Client: What is the target, and where does the binder sit?

Consultant: It is a BON domain-containing protein from Burkholderiales, possibly just one domain. The site is a face of beta strands and adjoining loops.

Client: The target sequence is: AQAPQVAPANDDAALAARVKSALVADPELKALPMSVATYRGAVQLSGYVDSEAQMQRALAVTRGVPGVQSIGNDLHVRPR

The starting minibinder, 69 residues with two helices, is: MSEEKKFSKEEIKKLEKFEEEHKKDAKKTYEEGAKESGEDPEKVKEKVEKSAGNFLKEFREELEKELSS

Predicted complex (target, then binder):
């Protein structure tokens, strides 16, 4: 067995990890420079996407993650 | 009088620590994106400041709504 995991921030850290994992798992989103911040179920996405469609996709993926209570959008469409 | 449950001293300290950590993550993310696009560092600094401010605004609004019910 692995060493026991202690979750100091528990729900917030686990939620951030789930959101990041969901974003990385999406082939449209995984290469985009995005940061996830969480606090008590509030999630903020920050960073760059390449289109408004990717922005909406990132928000939708985040909304589907269990435990997300609200979402703050701070993503920016970068010029290409 | 209204109840003073919106923020405790401990909750405020957690928010301050979280804000500091969030700014570090956001700065790194915006710097990486700006490097790819060649964006001006001053624009990156502005985005970092706005990101931290927007998140705290959203969180505070949620707490105020909960306390105003």
């Amino acid at each position: 067995a692995q060493a026991p995991q202690v979750a100091p921030a528990n729900d917030d850290a686990a939620l951030a990890a789930r959101v990041k994992s969901a974003l990385v798992a999406d082939p449209e989103l995984k290469a985009l420079p995005m940061s996830v911040a969480t606090y008590r179920g509030a999630v903020q996405l920050s960073g760059y996407v390449d289109s408004e469609a990717q922005m909406q996709r990132a928000l939708a993926v985040t909304r589907g993650v269990p435990g997300v209570q609200s979402i703050g959008n701070d993503l920016h469409v970068r010029p290409r | 009088m209204s109840e003073e449950k919106k923020f405790s001293k401990e909750e405020i300290k957690k928010l301050e620590k979280f804000e500091e950590e969030h700014k570090k993550d956001a700065k790194k993310t915006y710097e990486e994106g700006a490097k790819e696009s060649g964006e001006d560092p001053e624009k990156v600094k502005e985005k970092v400041e706005k990101s931290a401010g927007n998140f705290l605004k959203e969180f505070r609004e949620e707490l105020e709504k909960e306390l105003s019910s």

Consultant: The structures are computed rather than measured, so every binding effect is a prediction too.

Client: Binder E39, in the loop, hydrogen-bonds to target Y48. After E39Q, is predicted binding more or less avid?

Consultant: Less avid, it seems. The mutant has no reliable pose. Glutamine can still hydrogen-bond, so the charge may matter.

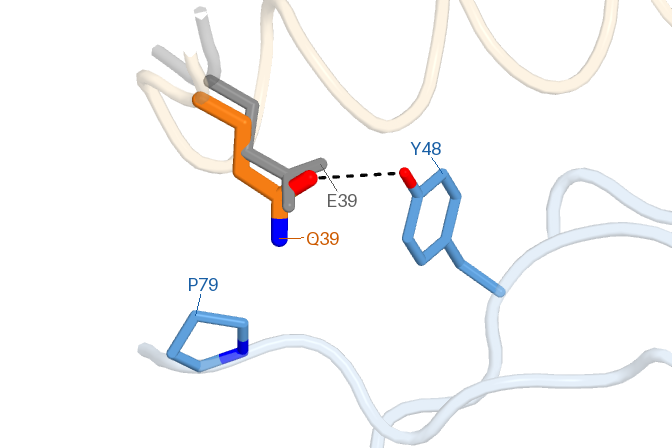
E39Q near target Y48 and P79, with the old side chain gray, the new one orange and target residues blue. Dashes in these pictures mark polar contacts in a single prediction; only those that persist from model to model count as bonds in the text.

Client: Binder T29 rests against target P33, M34 and S35. Is T29F expected to bind worse?

Consultant: Yes, worse. Its placement is uncertain; the ring may be too bulky here.

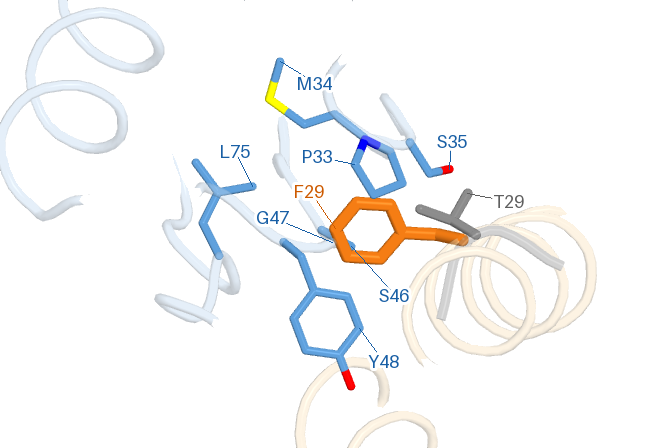
T29F laid onto the earlier pose, near target P33, M34, S35 and Y48.

Client: Binder S37 and E58 make no steady target contact. Is S37T+E58F a stronger predicted binder than the starting design?

Consultant: Yes, stronger, and both changes stay. T37 meets target R78, which loses its salt bridge to binder E36. F58 covers target A42, Q44, I71 and G72. Burying that ring plausibly helps, though neither change is tested alone.

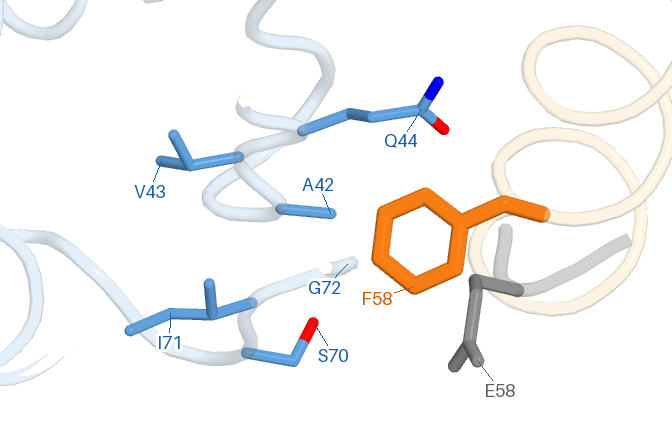
E58F near target A42, Q44, I71 and G72.

Client: Binder K14 grazes target Y39, while E62 contacts target A42 and hydrogen-bonds to target S70. After K14E+E62S, is modelled binding more or less avid?

Consultant: Apparently neither, so both are dropped. S62 loses the hydrogen bond while E14 gains one to target Y39, perhaps an even trade.

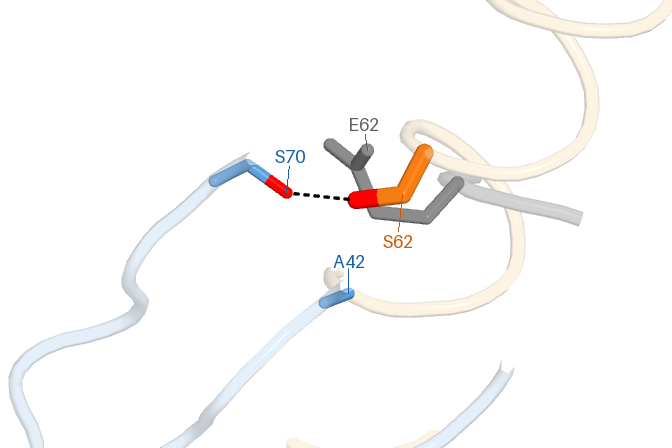
E62S near target A42 and S70.

Client: Binder F55 leans on target A37. Is F55M expected to bind worse?

Consultant: No, about equally, so it is not adopted. M55 keeps that contact and adds packing and a backbone hydrogen bond with target Q44, without evident benefit.

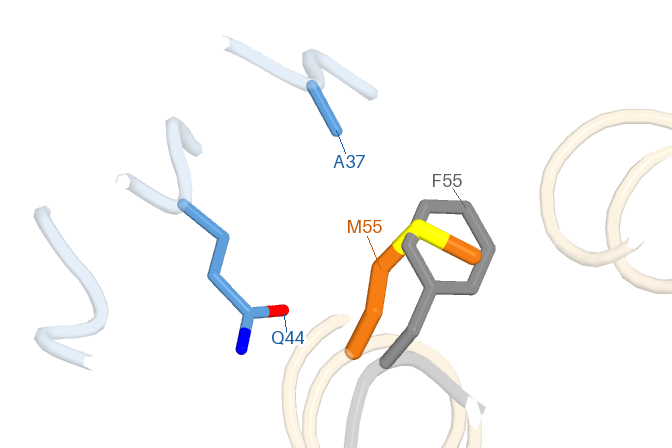
F55M near target A37 and Q44.

Client: Binder E32 has no steady contact, E62 engages target A42 and S70, and L63 touches target Y39 and R40. Is E32F+E62D+L63E predicted to be stronger than the best design so far?

Consultant: No, far weaker, with no dependable pose. Shortening E62 and putting a charge at 63 could spoil the packing, but the blame cannot be divided.

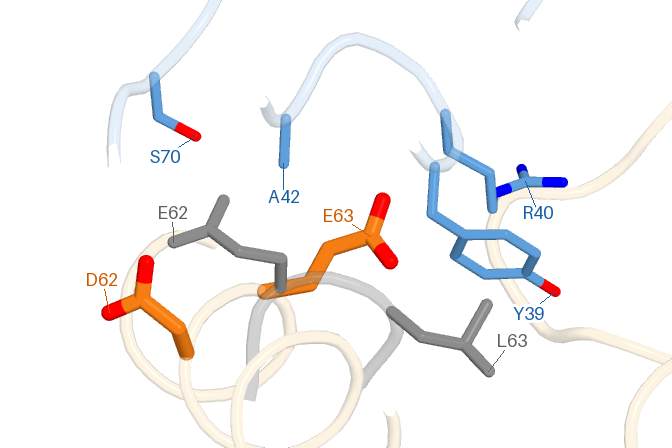
L63E and E62D laid onto the earlier pose, near target Y39, R40, A42 and S70.

Client: Binder E11 hydrogen-bonds to target Y39 and forms a salt bridge with target R40; N54 skims target Q44 and D74. After E11Y+N54S, is predicted binding more or less avid?

Consultant: Less avid, it seems, and the pose is unsettled. Tyrosine cannot replace the salt bridge, which may contribute.

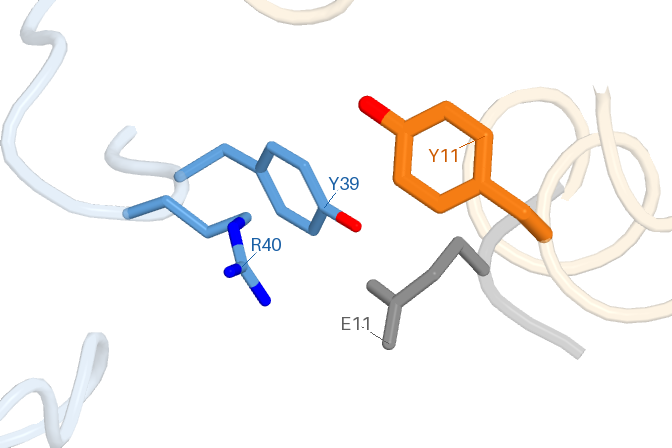
E11Y near target Y39 and R40.

Client: Binder H22 lightly touches target S35, A37, Q44 and S46; binder M1, A26 and R60 lack steady contacts. Is M1S+H22F+A26L+R60L expected to bind worse?

Consultant: No, better, and all four carry forward. F22 lies against target S35 and A37, and L26 brushes target S35 and S46. Binder D25 and T29 gain hydrogen bonds to target S35, although binder Y30 loses two to the target backbone. The nonpolar pair may seat the first helix better, but the changes are not separated.

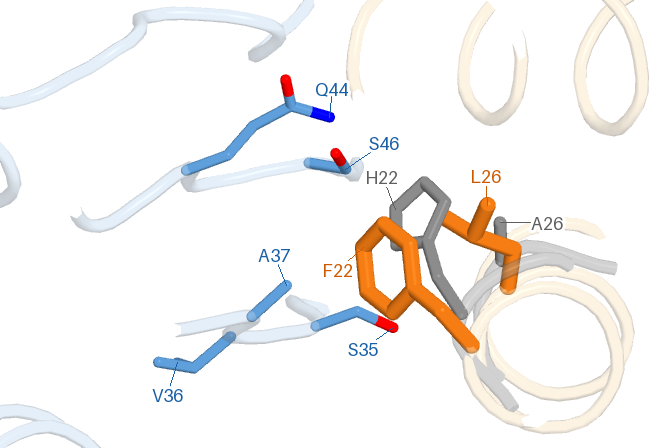
H22F and A26L near target S35, A37 and S46.

Client: Binder E36 touches target R78, S51 hydrogen-bonds to target Q44 and D74, and F59 covers target A37, T38, Y39 and A42. Is E36M+S51L+F59L a stronger predicted binder than the best design so far?

Consultant: No, far weaker, and it cannot be placed reliably. Leucine lacks both serine's hydroxyl and phenylalanine's broad surface; either loss could hurt.

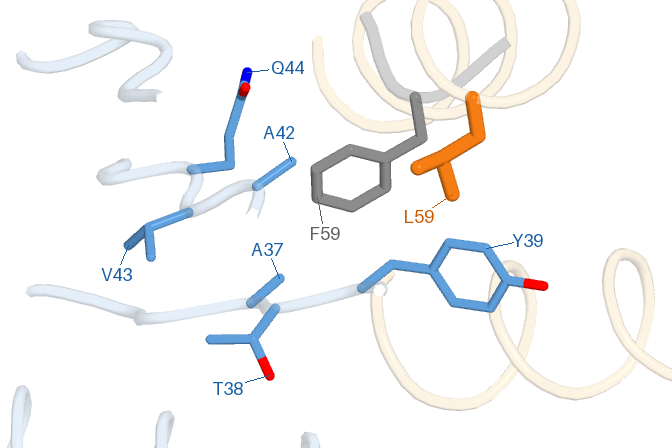
F59L near target A37, T38, Y39 and A42.

Client: Binder Y30 lies over target G47 and Y48. After Y30N, is modelled binding more or less avid?

Consultant: Much less avid, it seems. N30 touches and hydrogen-bonds to target Y48 but leaves target G47. Glycine exposes the strand's backbone, and a large ring probably covers it as a small amide cannot.

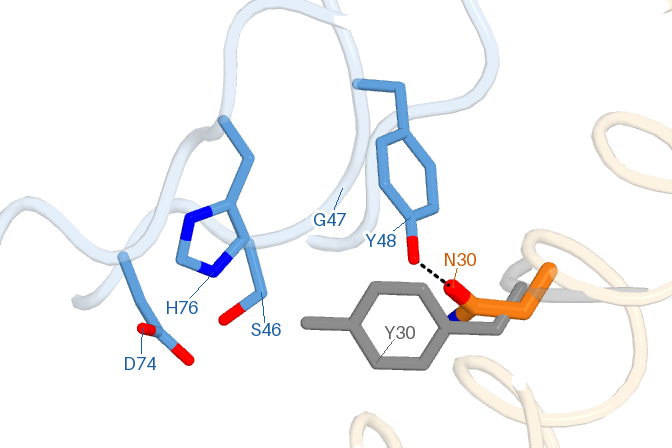
Y30N near target G47, Y48, D74 and H76.

Client: Binder A52 has no steady contact, and E66 forms a salt bridge with target R40. Is A52G+E66L expected to bind worse?

Consultant: No, about equally, and the pair is set aside. Neither new residue holds a target contact, suggesting that this salt bridge is dispensable.

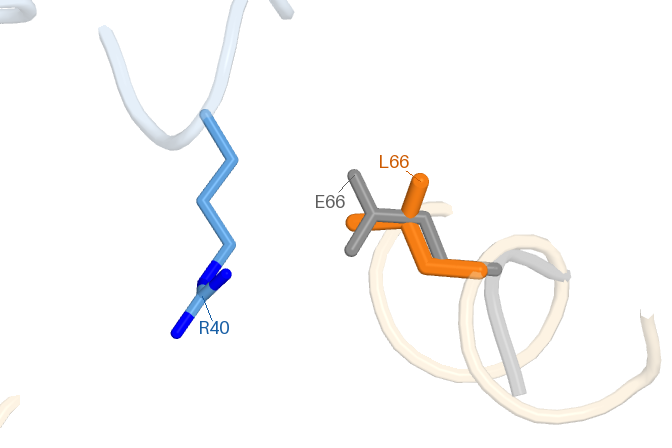
E66L near target R40.

Client: Binder F55 now touches target A37 and has a backbone hydrogen bond with target Q44. In this background, is F55M predicted to be stronger than the best design so far?

Consultant: Yes, stronger, so it stays. M55 keeps both contacts and also nestles against target Q44, while binder F58 reaches target S70. Flexible methionine may suit the updated surroundings, though similar contacts earlier bring no gain.

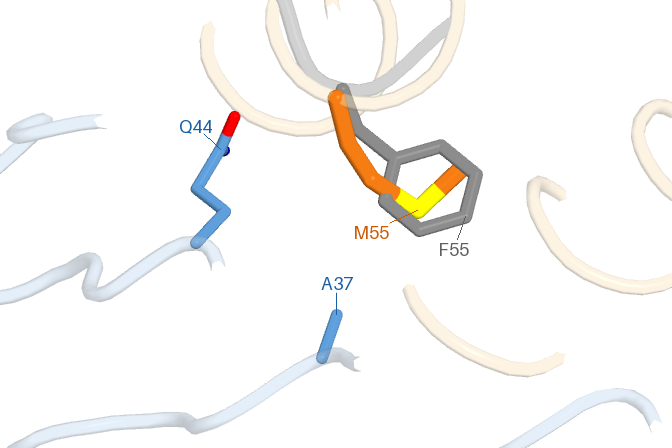
F55M near target A37 and Q44.

Client: Binder D25 hydrogen-bonds to target S35, and G33 grazes target P33, Y48 and R78. Binder F58 covers target A42, Q44 and S70 through G72, and E66 pairs with target R40. After D25H+G33F+F58Q+E66F, is predicted binding more or less avid?

Consultant: Less avid, it seems. H25 still bonds to target S35, binder F33 packs more fully, and F66 touches target R40. Q58 hydrogen-bonds to the backbone of target V43 but keeps only target A42 of its old patch, a plausible cost among four changes.

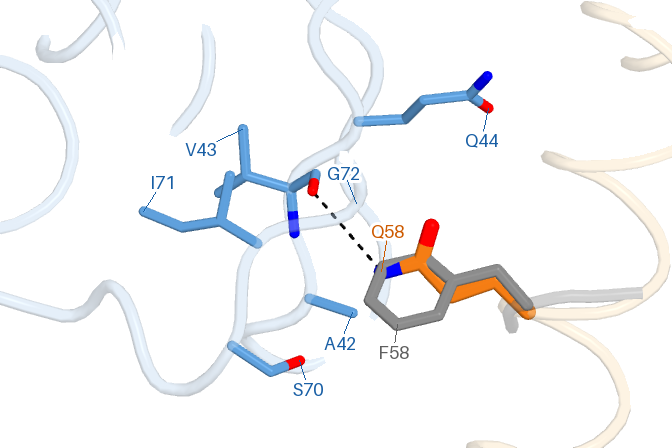
F58Q near target A42, V43, Q44 and I71.

Client: Binder T29 touches target P33 and M34, and L63 touches target R40. Binder T29, N54 and E62 hydrogen-bond to target S35, D74 and S70, respectively. Is T29L+N54Y+E62Q+L63I expected to bind worse?

Consultant: Yes, worse. Binder Q62 keeps its contacts, and I63 shifts to target Y39. Binder L29 and Y54 pack more widely but lose their hydrogen bonds. Together with T29F, this suggests that position 29 prefers something small and polar.

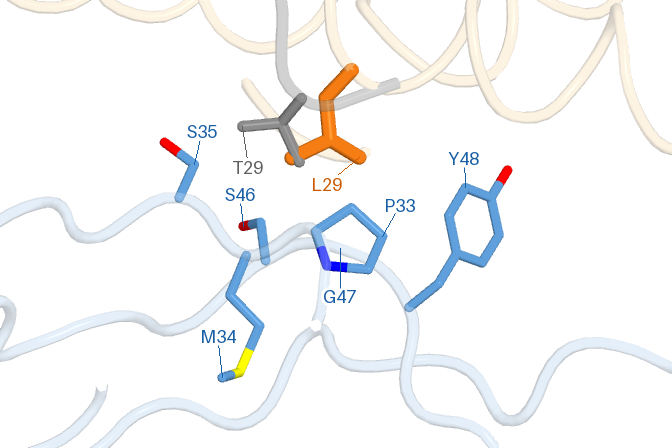
T29L near target P33, M34, S35, G47 and Y48.

Client: Binder E4 and E61 lack steady contacts, while E66 has packing and a salt bridge with target R40. Is E4I+E61K+E66L a stronger predicted binder than the best design so far?

Consultant: Yes, stronger, and all three stay. L66 rests against target R40, while binder I4 and K61 remain off the interface. The contacts do not explain the gain.

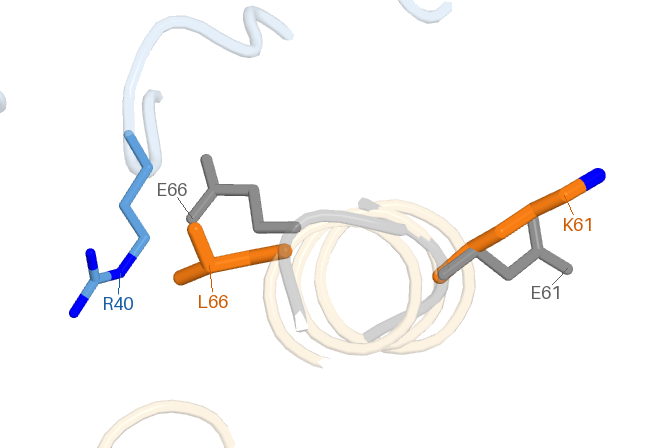
E66L and E61K, shown with target R40.

Client: Binder K50 has no steady contact, and E62 still engages target A42 and S70. After K50R+E62S, is modelled binding more or less avid?

Consultant: Less avid, it seems. Binder R50 adds no contact, and S62 hardly reaches target A42 and S70. The lost hydrogen bond may matter when no new one offsets it.

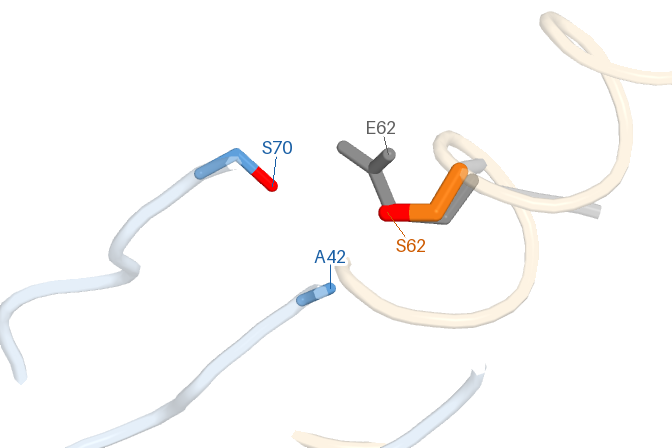
E62S near target A42 and S70.

Client: Binder K14 now has no steady contact, and E36 lies against target R78. Is K14E+E36S expected to bind worse?

Consultant: Yes, worse. S36 trades packing for a hydrogen bond to target R78. E14 only brushes target Y39, which loses its bond to binder E11, and binder T37 leaves target Y48. Any of these losses could contribute.

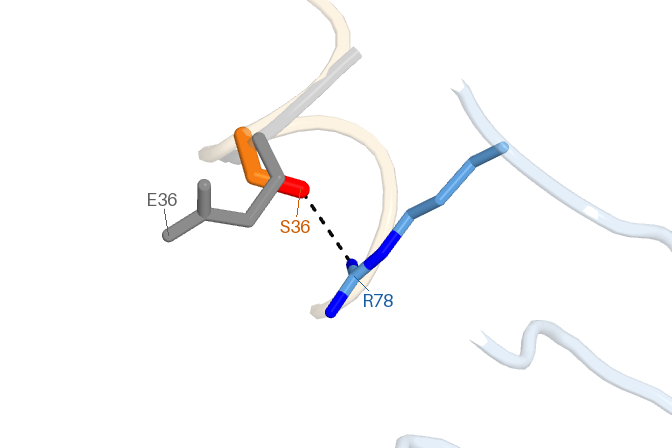
E36S near target R78.

Client: Which design comes out best overall?

Consultant: The one carrying M1S+E4I+H22F+A26L+S37T+F55M+E58F+R60L+E61K+E66L. It is predicted to bind far better than the start, with a confidently modelled interface.

Its sequence is: SSEIKKFSKEEIKKLEKFEEEFKKDLKKTYEEGAKETGEDPEKVKEKVEKSAGNMLKFFLKELEKLLSS

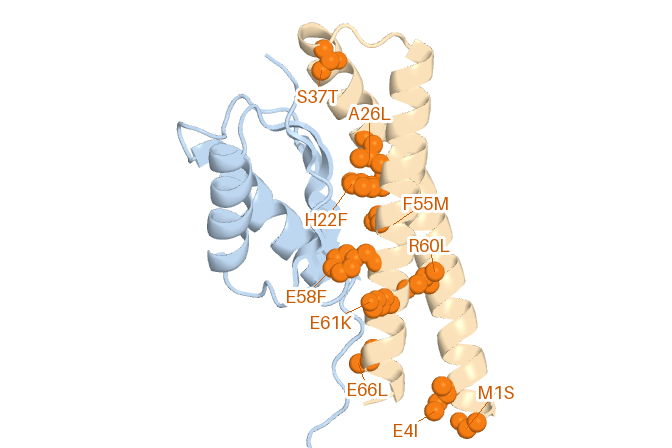
The final complex, with the target pale blue, the binder pale orange and side chains that differ from the start as orange spheres.

Client: What does this target want from a binder?

Consultant: The predictions favor nonpolar cover over the strands' small residues: binder F22 and F59 around target A37, binder Y30 over target G47, and binder F58 over target A42 and G72, with flexible binder M55 against target Q44.

They also favor keeping polar partners: binder E11 for target Y39 and R40, a small T29 for target S35, E39 for target Y48, S51 for target D74, and E62 for target S70.

Single changes argue most directly against shrinking binder Y30, putting a ring at 29 or neutralizing 39. Combined changes suggest, less firmly, avoiding the loss of rings at 58 and 59 or the exchange of those polar partners for bulk.